Target, RNA polymerase subunit sigma-70 from Eubacteriales (possibly a single domain): MDDSLIIDLYFERNEQAIAETQSKYGRLCASIAGGILKCHEDAEEAVSTSYVKLWNAIPPKRPESLCGYLCRIVRNTALNVYDSMKRRSCEELYGELADVIPDTKTSDDHFDSAEIAGHLNEFLRNSKPKNRDIFTGRYYFNLSVREIADRMGMTETAVKTRLSRIRADLREYLVENGVSVD

Starting design, a 71-residue minibinder: MSFDFSEIFKDAGFSEGDIISIVIATVIYQKNKNIDALKYAKKKLEELIEKNPSYAEYLQPHLDYTKKKLE

Predicted starting complex, target first:
């Protein structure tokens, strides 16, 4: 079906418009979303969301290119999902460190981020280079376990196990150096 | 294969201490909701990314977190 006829279906509020769009452009949409999102289920959800966005945008929008407009929606939707996943991953990292890094109570002990950062830097400087790289890649640069595994030539399970051991060692180090962990 | 974060730090023109302090300030915010720590982290991340745009991929998730929490 010609794109202009598909657009006319959208203006008519005929839900066949979605079916025709999916029939004609579904593989292209899946390719675009799949290039951004590694999980197949997340990519499929992004494409489905994009059809809803297209349905709500036409009318009143009448794009010069239905294909080009749809591709922009799919790419932007997939990028928003990707960015949201990265933010949630970042929260997980801070939570993991919060369990081993003590509260700074500036009113009582005059702790601040510089003091804790100094202890952490010393811990990493005394660590084996491999452990330092895994820790900083994960917690400073927000690399996924898979990204670290790929770069380090390790399995994901080995990376997870190593990170767990490094966190336990860090907690012990902080306790030994008089830093309270609550 | 292995990688060496030391080369990233040298290329970016900042030290590990800068990144460590930013991450710790963000953790302090998460533990006790210290807004000043979060504002400090956001400001330093913006400065580092502006100075070193090629490393934005690695730092942007931290910056995005600070922006979201300051909304």
């Amino acid at each position: 079906m010609d794109d202009s006829l598909i657009i006319d279906l959208y203006f008519e509020r005929n839900e066949q418009a979605i079916a025709e769009t999916q029939s004609k452009y579904g593989r292209l949409c899946a390719s675009i979303a799949g290039g951004i999102l590694k999980c197949h289920e997340d990519a499929e959800e992004a494409v489905s969301t994009s059809y809803v966005k297209l349905w709500n945008a036409i009318p009143p929008k009448r794009p010069e290119s239905l294909c080009g407009y749809l591709c922009r929606i799919v790419r932007n939707t997939a990028l928003n999902v990707y960015d949201s996943m990265k933010r949630r991953s970042c929260e997980e990292l801070y939570g993991e460190l919060a369990d081993v890094i003590p509260d700074t109570k500036t009113s009582d002990d005059h702790f601040d981020s510089a003091e804790i950062a100094g202890h952490l830097n010393e811990f990493l400087r005394n660590s084996k280079p491999k452990n330092r790289d895994i820790f900083t890649g994960r917690y400073y640069f927000n690399l996924s376990v898979r990204e670290i595994a790929d770069r380090m030539g390790m399995t994901e399970t080995a990376v997870k196990t190593r990170l767990s051991r490094i966190r336990a060692d860090l907690r012990e180090y902080l306790v030994e150096n008089g830093v309270s962990v609550d | 294969m292995s990688f060496d974060f030391s080369e990233i730090f040298k290329d970016a023109g900042f030290s590990e201490g800068d990144i460590i302090s930013i991450v710790i300030a963000t953790v302090i915010y998460q533990k006790n909701k210290n807004i000043d720590a979060l504002k400090y982290a956001k400001k330093k991340l913006e400065e580092l990314i502006e100075k070193n745009p090629s490393y934005a991929e690695y730092l942007q998730p931290h910056l995005d977190y600070t922006k979201k929490k300051l909304e």

The site is mostly helical. Binder helix 2 lies along the target's Tyr94, Leu97, Ile101 and the stretch from Ser113 to Asn121. Helix 1 and the loop before it cover Phe141, Leu143 and their neighbours, while helix 4 faces Lys86 to Tyr94. Throughout, residues numbered above 71 are the target's and all others are the binder's. Every structure and binding effect described here is computed, not measured.

## Mutant 1

Ile20→Pro with Tyr65→Lys ranks far worse than the starting design. Ile20 originally rests against Ala117, Leu120, Asn121 and Tyr140, and Tyr65 against Glu91 and Tyr94. The mutant cannot be placed reliably, so its contacts are unknown. Proline may distort helix 2, and lysine removes an aromatic face, but the effects cannot be separated.

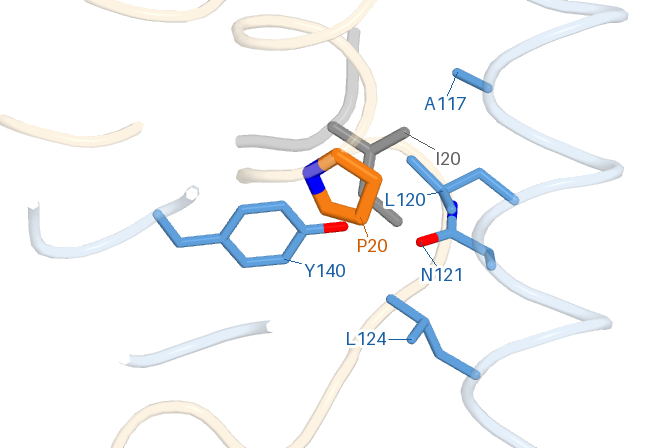
Ile20→Pro near Ala117, Leu120, Asn121 and Tyr140, with the old side chain gray, the new one orange and target residues blue. Dashes in these pictures mark polar contacts in a single prediction; the text counts only contacts that most of the models share.

## Mutant 2

Phe3→Gly with Tyr65→Trp leaves predicted binding essentially unchanged. Glycine gives up the phenyl ring's contacts with Leu143, Arg151 and Met152. The broader tryptophan ring keeps Glu91 and Tyr94 and also reaches Arg87 and Cys90. Either both substitutions are tolerated or a gain offsets a loss. Neither is kept.

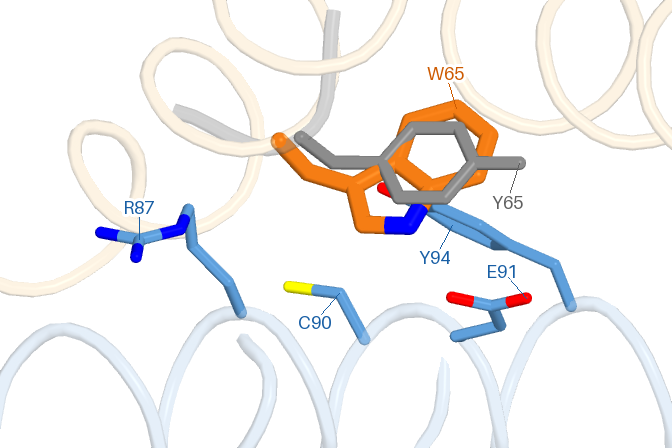
Tyr65→Trp with the target's Arg87, Cys90, Glu91 and Tyr94.

## Mutant 3

Ile20→Ala with Ser21→Glu gives a better predicted binder. Of the isoleucine's partners, Ala20 retains only Tyr140, while Ile24 now reaches Leu120. Ser21 only grazes Ser113 and Ala117, whereas the longer Glu21 lies against Ser113 and Ala114. A smaller residue at 20 may let the helix settle more closely, though either substitution could be responsible. This mutant becomes the current lead.

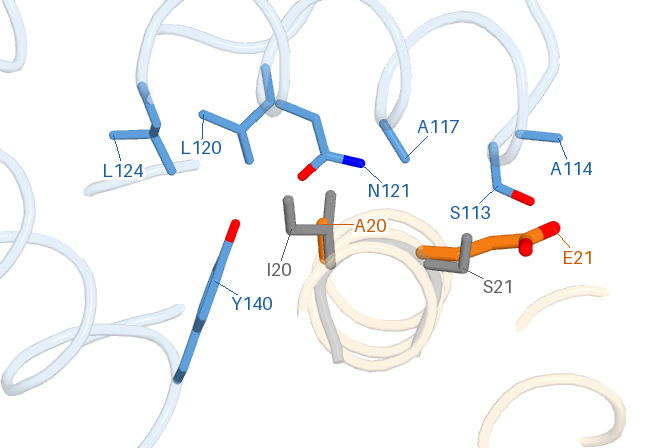
Ile20→Ala and Ser21→Glu with Ser113, Ala114, Ala117, Leu120 and Tyr140.

## Mutant 4

Phe5→Arg with Val27→Thr ranks about level with the current lead. Phe5 spans Asp133, Thr136, Gly137, Phe141 and Leu143; arginine trades most of this packing for a salt bridge to Asp133, close to the like-charged Arg132. Threonine, shaped like valine but polar, keeps Leu97 and Ile101 and loses Tyr94 and Ala98. The new ion pair may compensate for the lost packing.

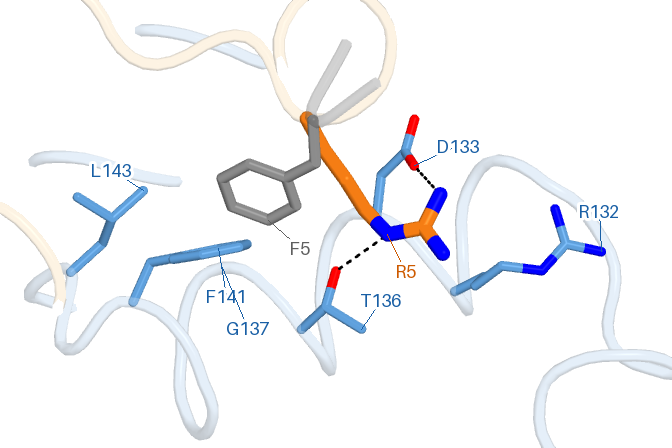
Phe5→Arg with Arg132, Asp133, Phe141 and Leu143.

## Mutant 5

With Ile24→Arg and Asp64→Lys, predicted binding is much weaker. Ile24 fills a largely nonpolar hollow formed by Ile101, Ser113, Ile116, Ala117 and Leu120, of which arginine touches only Ile116. Nearby, Ile28 loses Ser113 and Lys31 no longer rests on Asp103. Lys64 pairs with Asp83, where Asp64 lay against Arg87. A long, charged side chain in the hollow is the likelier cause.

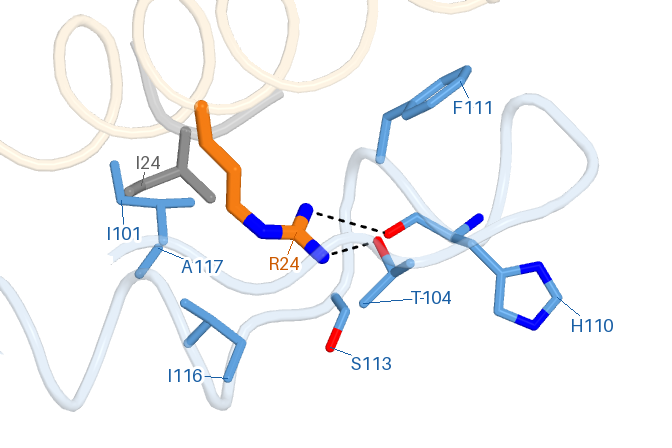
Ile24→Arg with Ile101, Ser113, Ile116 and Ala117.

## Mutant 6

Ala25→Leu with Leu59→Phe makes little difference to predicted binding. Ala25 scarcely reaches Ser113, while leucine meets both it and Phe111. Phe59 contacts Phe141, as Leu59 does. Small gains around positions 20 and 21 come with the loss of Val27's contact with Ala98 and Ile28's with Ser113, so the added bulk may simply redistribute the packing.

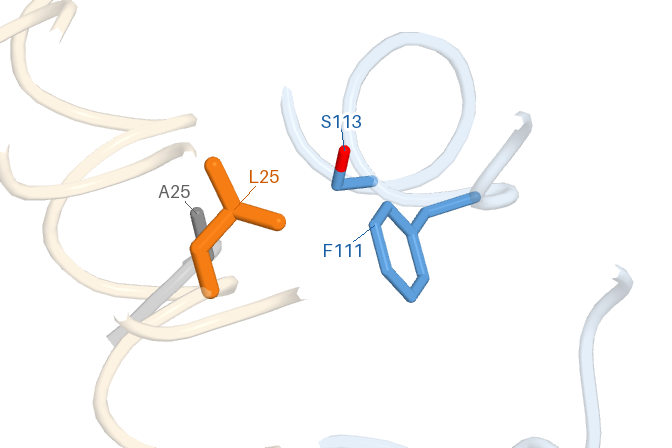
Ala25→Leu with Phe111 and Ser113.

## Mutant 7

Phe3→Asp with Tyr65→Arg is predicted to bind far more weakly. Asp3 loses Leu143 and only brushes Arg151, forming no salt bridge. Arg65 hydrogen-bonds to the Arg87 backbone and touches Cys90, but leaves the tyrosine's partners, Glu91 and Tyr94. His62 also loses its bond to the Tyr140 backbone. Since mutant 2 tolerates losing Phe3, the missing ring at 65 is a plausible cause, although the new negative charge could contribute.

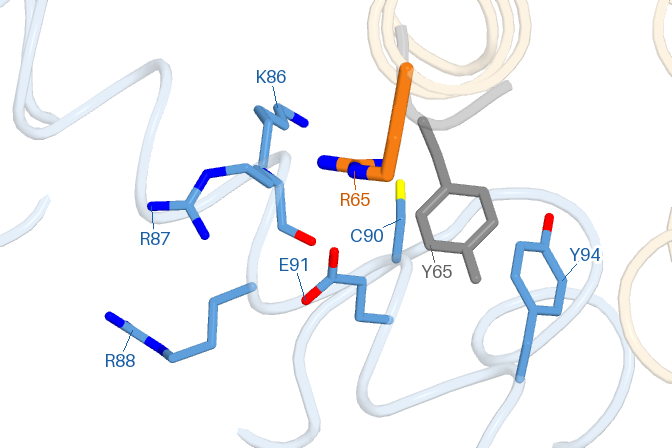
Tyr65→Arg with Arg87, Cys90, Glu91 and Tyr94.

## Mutant 8

Ile24→Thr with His62→Pro yields a much poorer predicted binder. The shorter, polar threonine keeps Ile116 and Ala117 but loses Ile101, Ser113 and Leu120. His62 sits against Cys90, Leu93 and Tyr94 and hydrogen-bonds to Tyr94 and the Tyr140 backbone; proline touches only Asn142 and may strain helix 4. Either loss could outweigh a new salt bridge between Glu16 and Arg132.

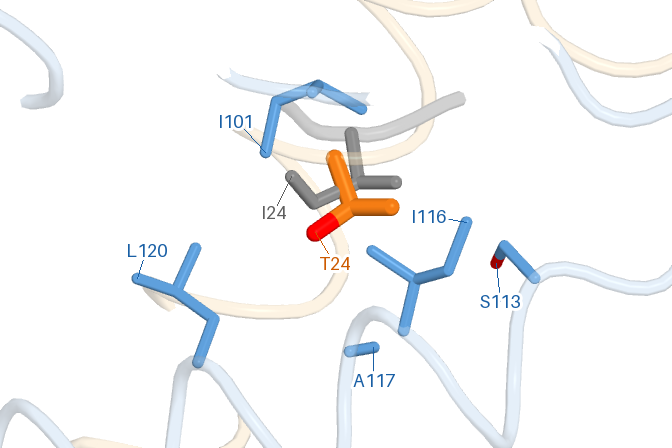
Ile24→Thr with Ile101, Ile116, Ala117 and Leu120.

## Mutant 9

The pair Glu21→Gln and Tyr58→Lys ranks much like the current lead. Glutamine keeps Ala114 and exchanges Ser113 for Ala117. Lys58 still lies against Phe141, presumably using its hydrocarbon stem in place of the tyrosine ring. Neither the charge at 21 nor the ring at 58 appears essential.

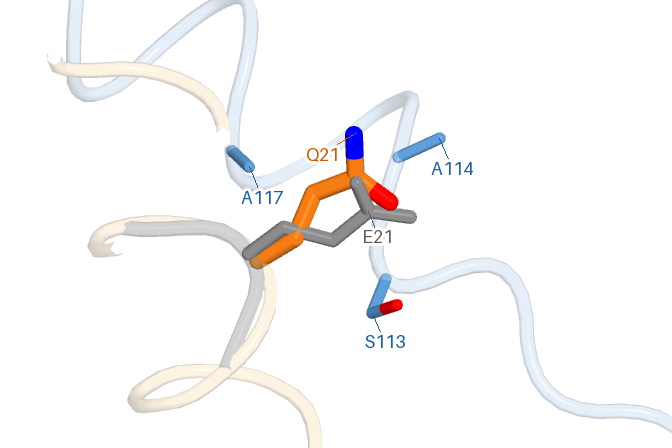
Glu21→Gln with Ser113, Ala114 and Ala117.

## Mutant 10

Phe5→Gln with Ile24→Tyr ranks worse. Gln5 hydrogen-bonds to Thr136 and stays against Asp133, but gives up Gly137, Phe141 and Leu143. Tyr24 retains Ile101 and Ile116 while losing Ser113, Ala117 and Leu120, and Ile28 parts from Ser113. Given that mutant 4 accepts a polar residue at 5, the more probable explanation is that a large, flat ring fits the hollow poorly.

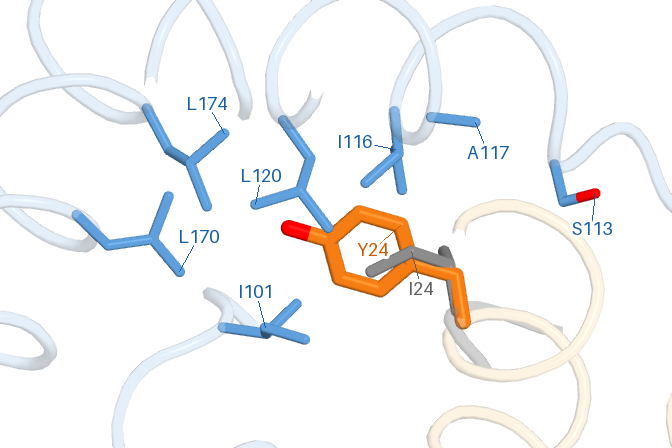
Ile24→Tyr with Ile101, Ile116, Ala117 and Leu120.

## Mutant 11

After Phe5→Tyr and Gln30→Ala, predicted binding is about the same. Tyr5 keeps Gly137 and Phe141 but not Asp133, Thr136 or Leu143. Alanine is too short to preserve more than a trace of Gln30's contact with Tyr94. Both positions seem able to spare some packing.

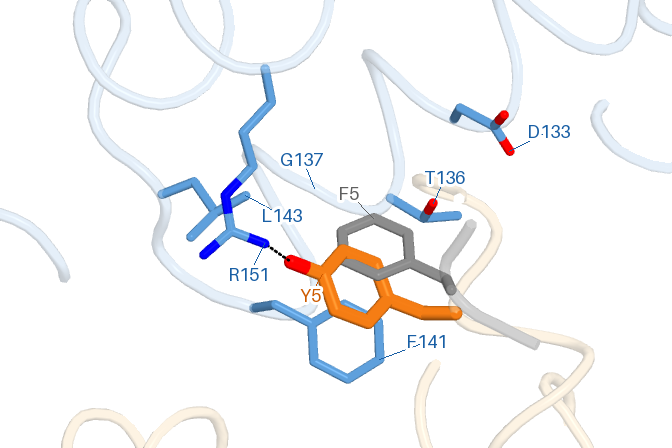
Phe5→Tyr with Asp133, Gly137, Phe141 and Leu143.

## Mutant 12

Ala25→Ser with Val27→Tyr ranks far worse. Ser25 turns a glancing contact with Ser113 into a hydrogen bond. Tyr27 keeps Ala98 and Ile101 but loses Tyr94 and Leu97, and it bonds to the Ile101 backbone while Lys31 ceases to. As the valine-sized threonine is tolerated in mutant 4, tyrosine may be too bulky here. Serine also favors a helix less than alanine does.

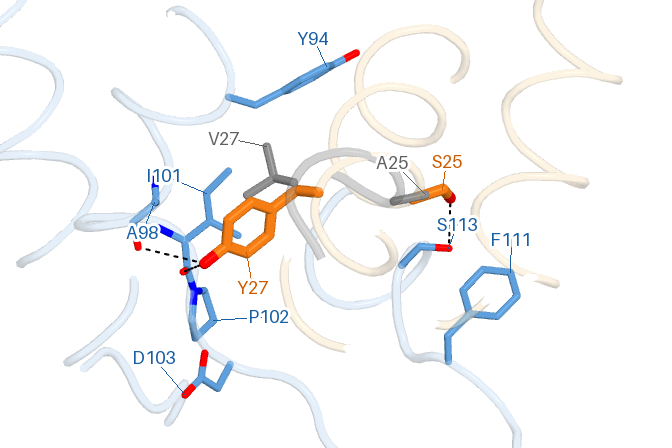
Val27→Tyr and Ala25→Ser with Tyr94, Ala98, Ile101 and Ser113.

## Mutant 13

Ala25→Gly with His62→Tyr is a far poorer predicted binder. Glycine, like alanine, hardly meets Ser113. Tyr62 keeps the histidine's packing and adds Tyr140 and Asn142, but its hydrogen bonds go to the backbone of Tyr139 and Asn142, replacing those to Tyr94 and Tyr140. The amount of contact does not explain the drop. The histidine's particular bonds may matter, or glycine may loosen helix 2.

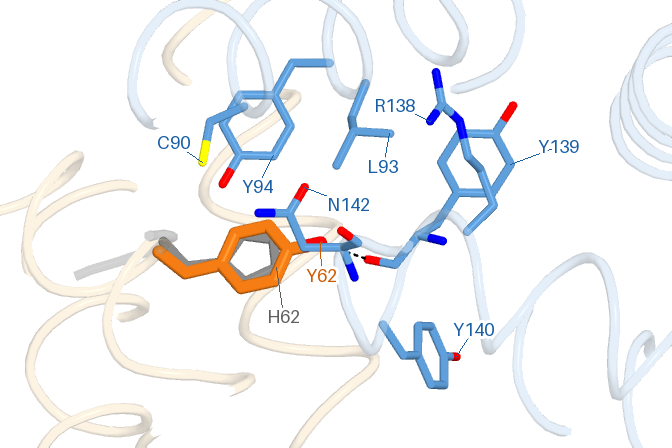
His62→Tyr with Tyr94, Tyr139, Tyr140 and Asn142.

## Mutant 14

Predicted binding is weaker with Tyr40→Gln and His62→Leu. Position 40 is only marginally in contact with Ser113, before and after. Leu62 keeps Cys90 and Tyr94 but loses Leu93, and its side chain cannot hydrogen-bond; Tyr65 also comes away from Tyr94. This suggests that nonpolar packing alone does not replace the histidine's link between Tyr94 and Tyr140.

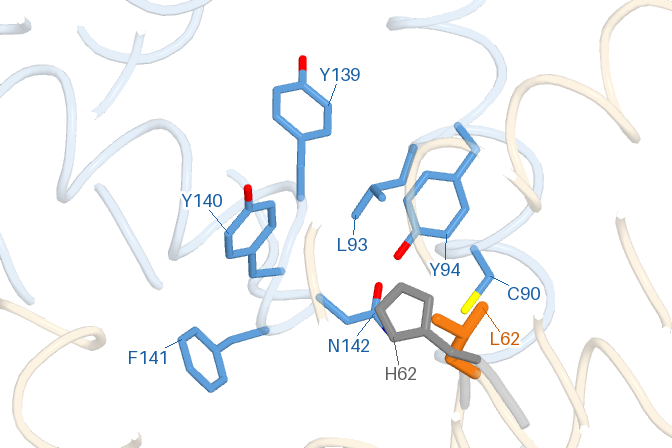
His62→Leu with Cys90, Leu93, Tyr94 and Tyr140.

## Mutant 15

Phe3→Lys with Thr26→Leu is predicted to bind more tightly. Phe3 lies against Leu143 and Arg151, whereas Lys3 hydrogen-bonds to Arg151 through its own backbone, and Phe5 now reaches that arginine too. Leu26 meets Tyr94 as threonine does, but offers the ring more nonpolar surface and suits a helix better. Either substitution may account for the gain. Both join Ala20 and Glu21 in the current lead.

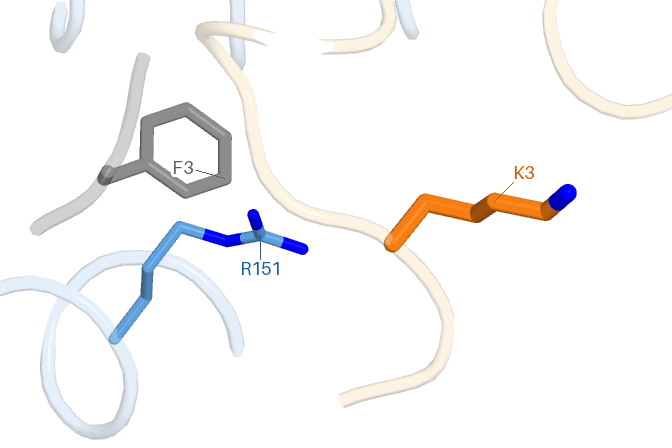
Phe3→Lys with Arg151, the old binder laid onto the new pose.

## Mutant 16

Ile19→Ala with Leu26→Asn ranks worse than the current lead. Ile19 touches Tyr140 and Phe141, but alanine reaches only Tyr140, and Leu59 also loses Phe141. Asn26 stays against Tyr94 and adds a hydrogen bond to it, while Gln30 bonds to the Gly95 backbone. These polar gains apparently do not repay the nonpolar surface removed at one or both positions.

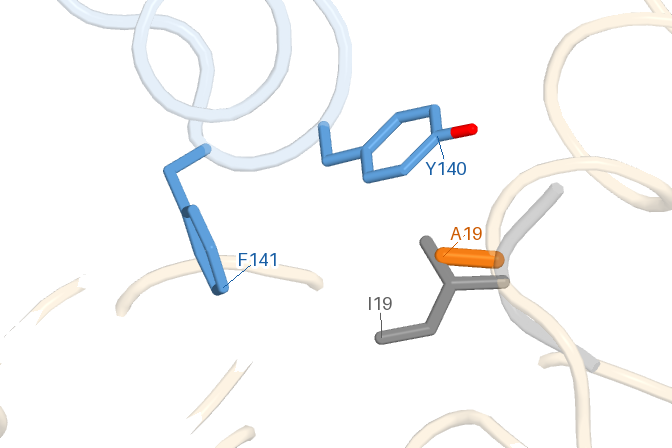
Ile19→Ala with Tyr140 and Phe141.

## Final design

The best design overall is mutant 15, which carries Phe3→Lys, Ile20→Ala, Ser21→Glu and Thr26→Leu. It ranks far better than the starting design, and its interface is modelled with confidence.

Final sequence: MSKDFSEIFKDAGFSEGDIAEIVIALVIYQKNKNIDALKYAKKKLEELIEKNPSYAEYLQPHLDYTKKKLE

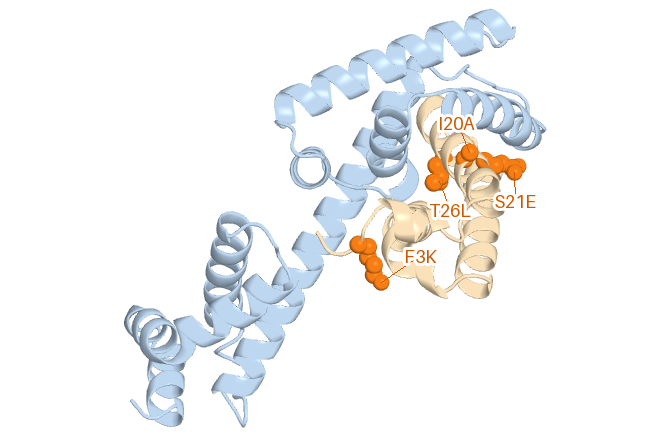
The whole final complex, with the target pale blue, the binder pale orange and side chains that differ from the start as orange spheres.

Because substitutions come in pairs, preferences at single positions are inferences. The predictions favor a branched, nonpolar Ile24 in the hollow between Ile101 and Leu120, and a compact residue at 27 against Leu97 and Ile101. They also favor His62, which hydrogen-bonds to Tyr94 and the Tyr140 backbone; every mutant replacing Ile24 or His62 ranks worse. The target's aromatic rings appear to want nonpolar cover, with Leu26 and a tyrosine or tryptophan at 65 against Tyr94, and Ile19 against Tyr140 and Phe141.

A small residue at 20 works together with glutamate or glutamine at 21, and Lys3 works together with Leu26. Positions 5, 30, 58 and 59 seem more forgiving. The predictions argue against proline in the interface helices, charged, polar or aromatic residues at 24, a large ring at 27, lysine or arginine at 65, and possibly glycine or serine at 25. They give no reason to sacrifice close nonpolar packing for an extra hydrogen bond.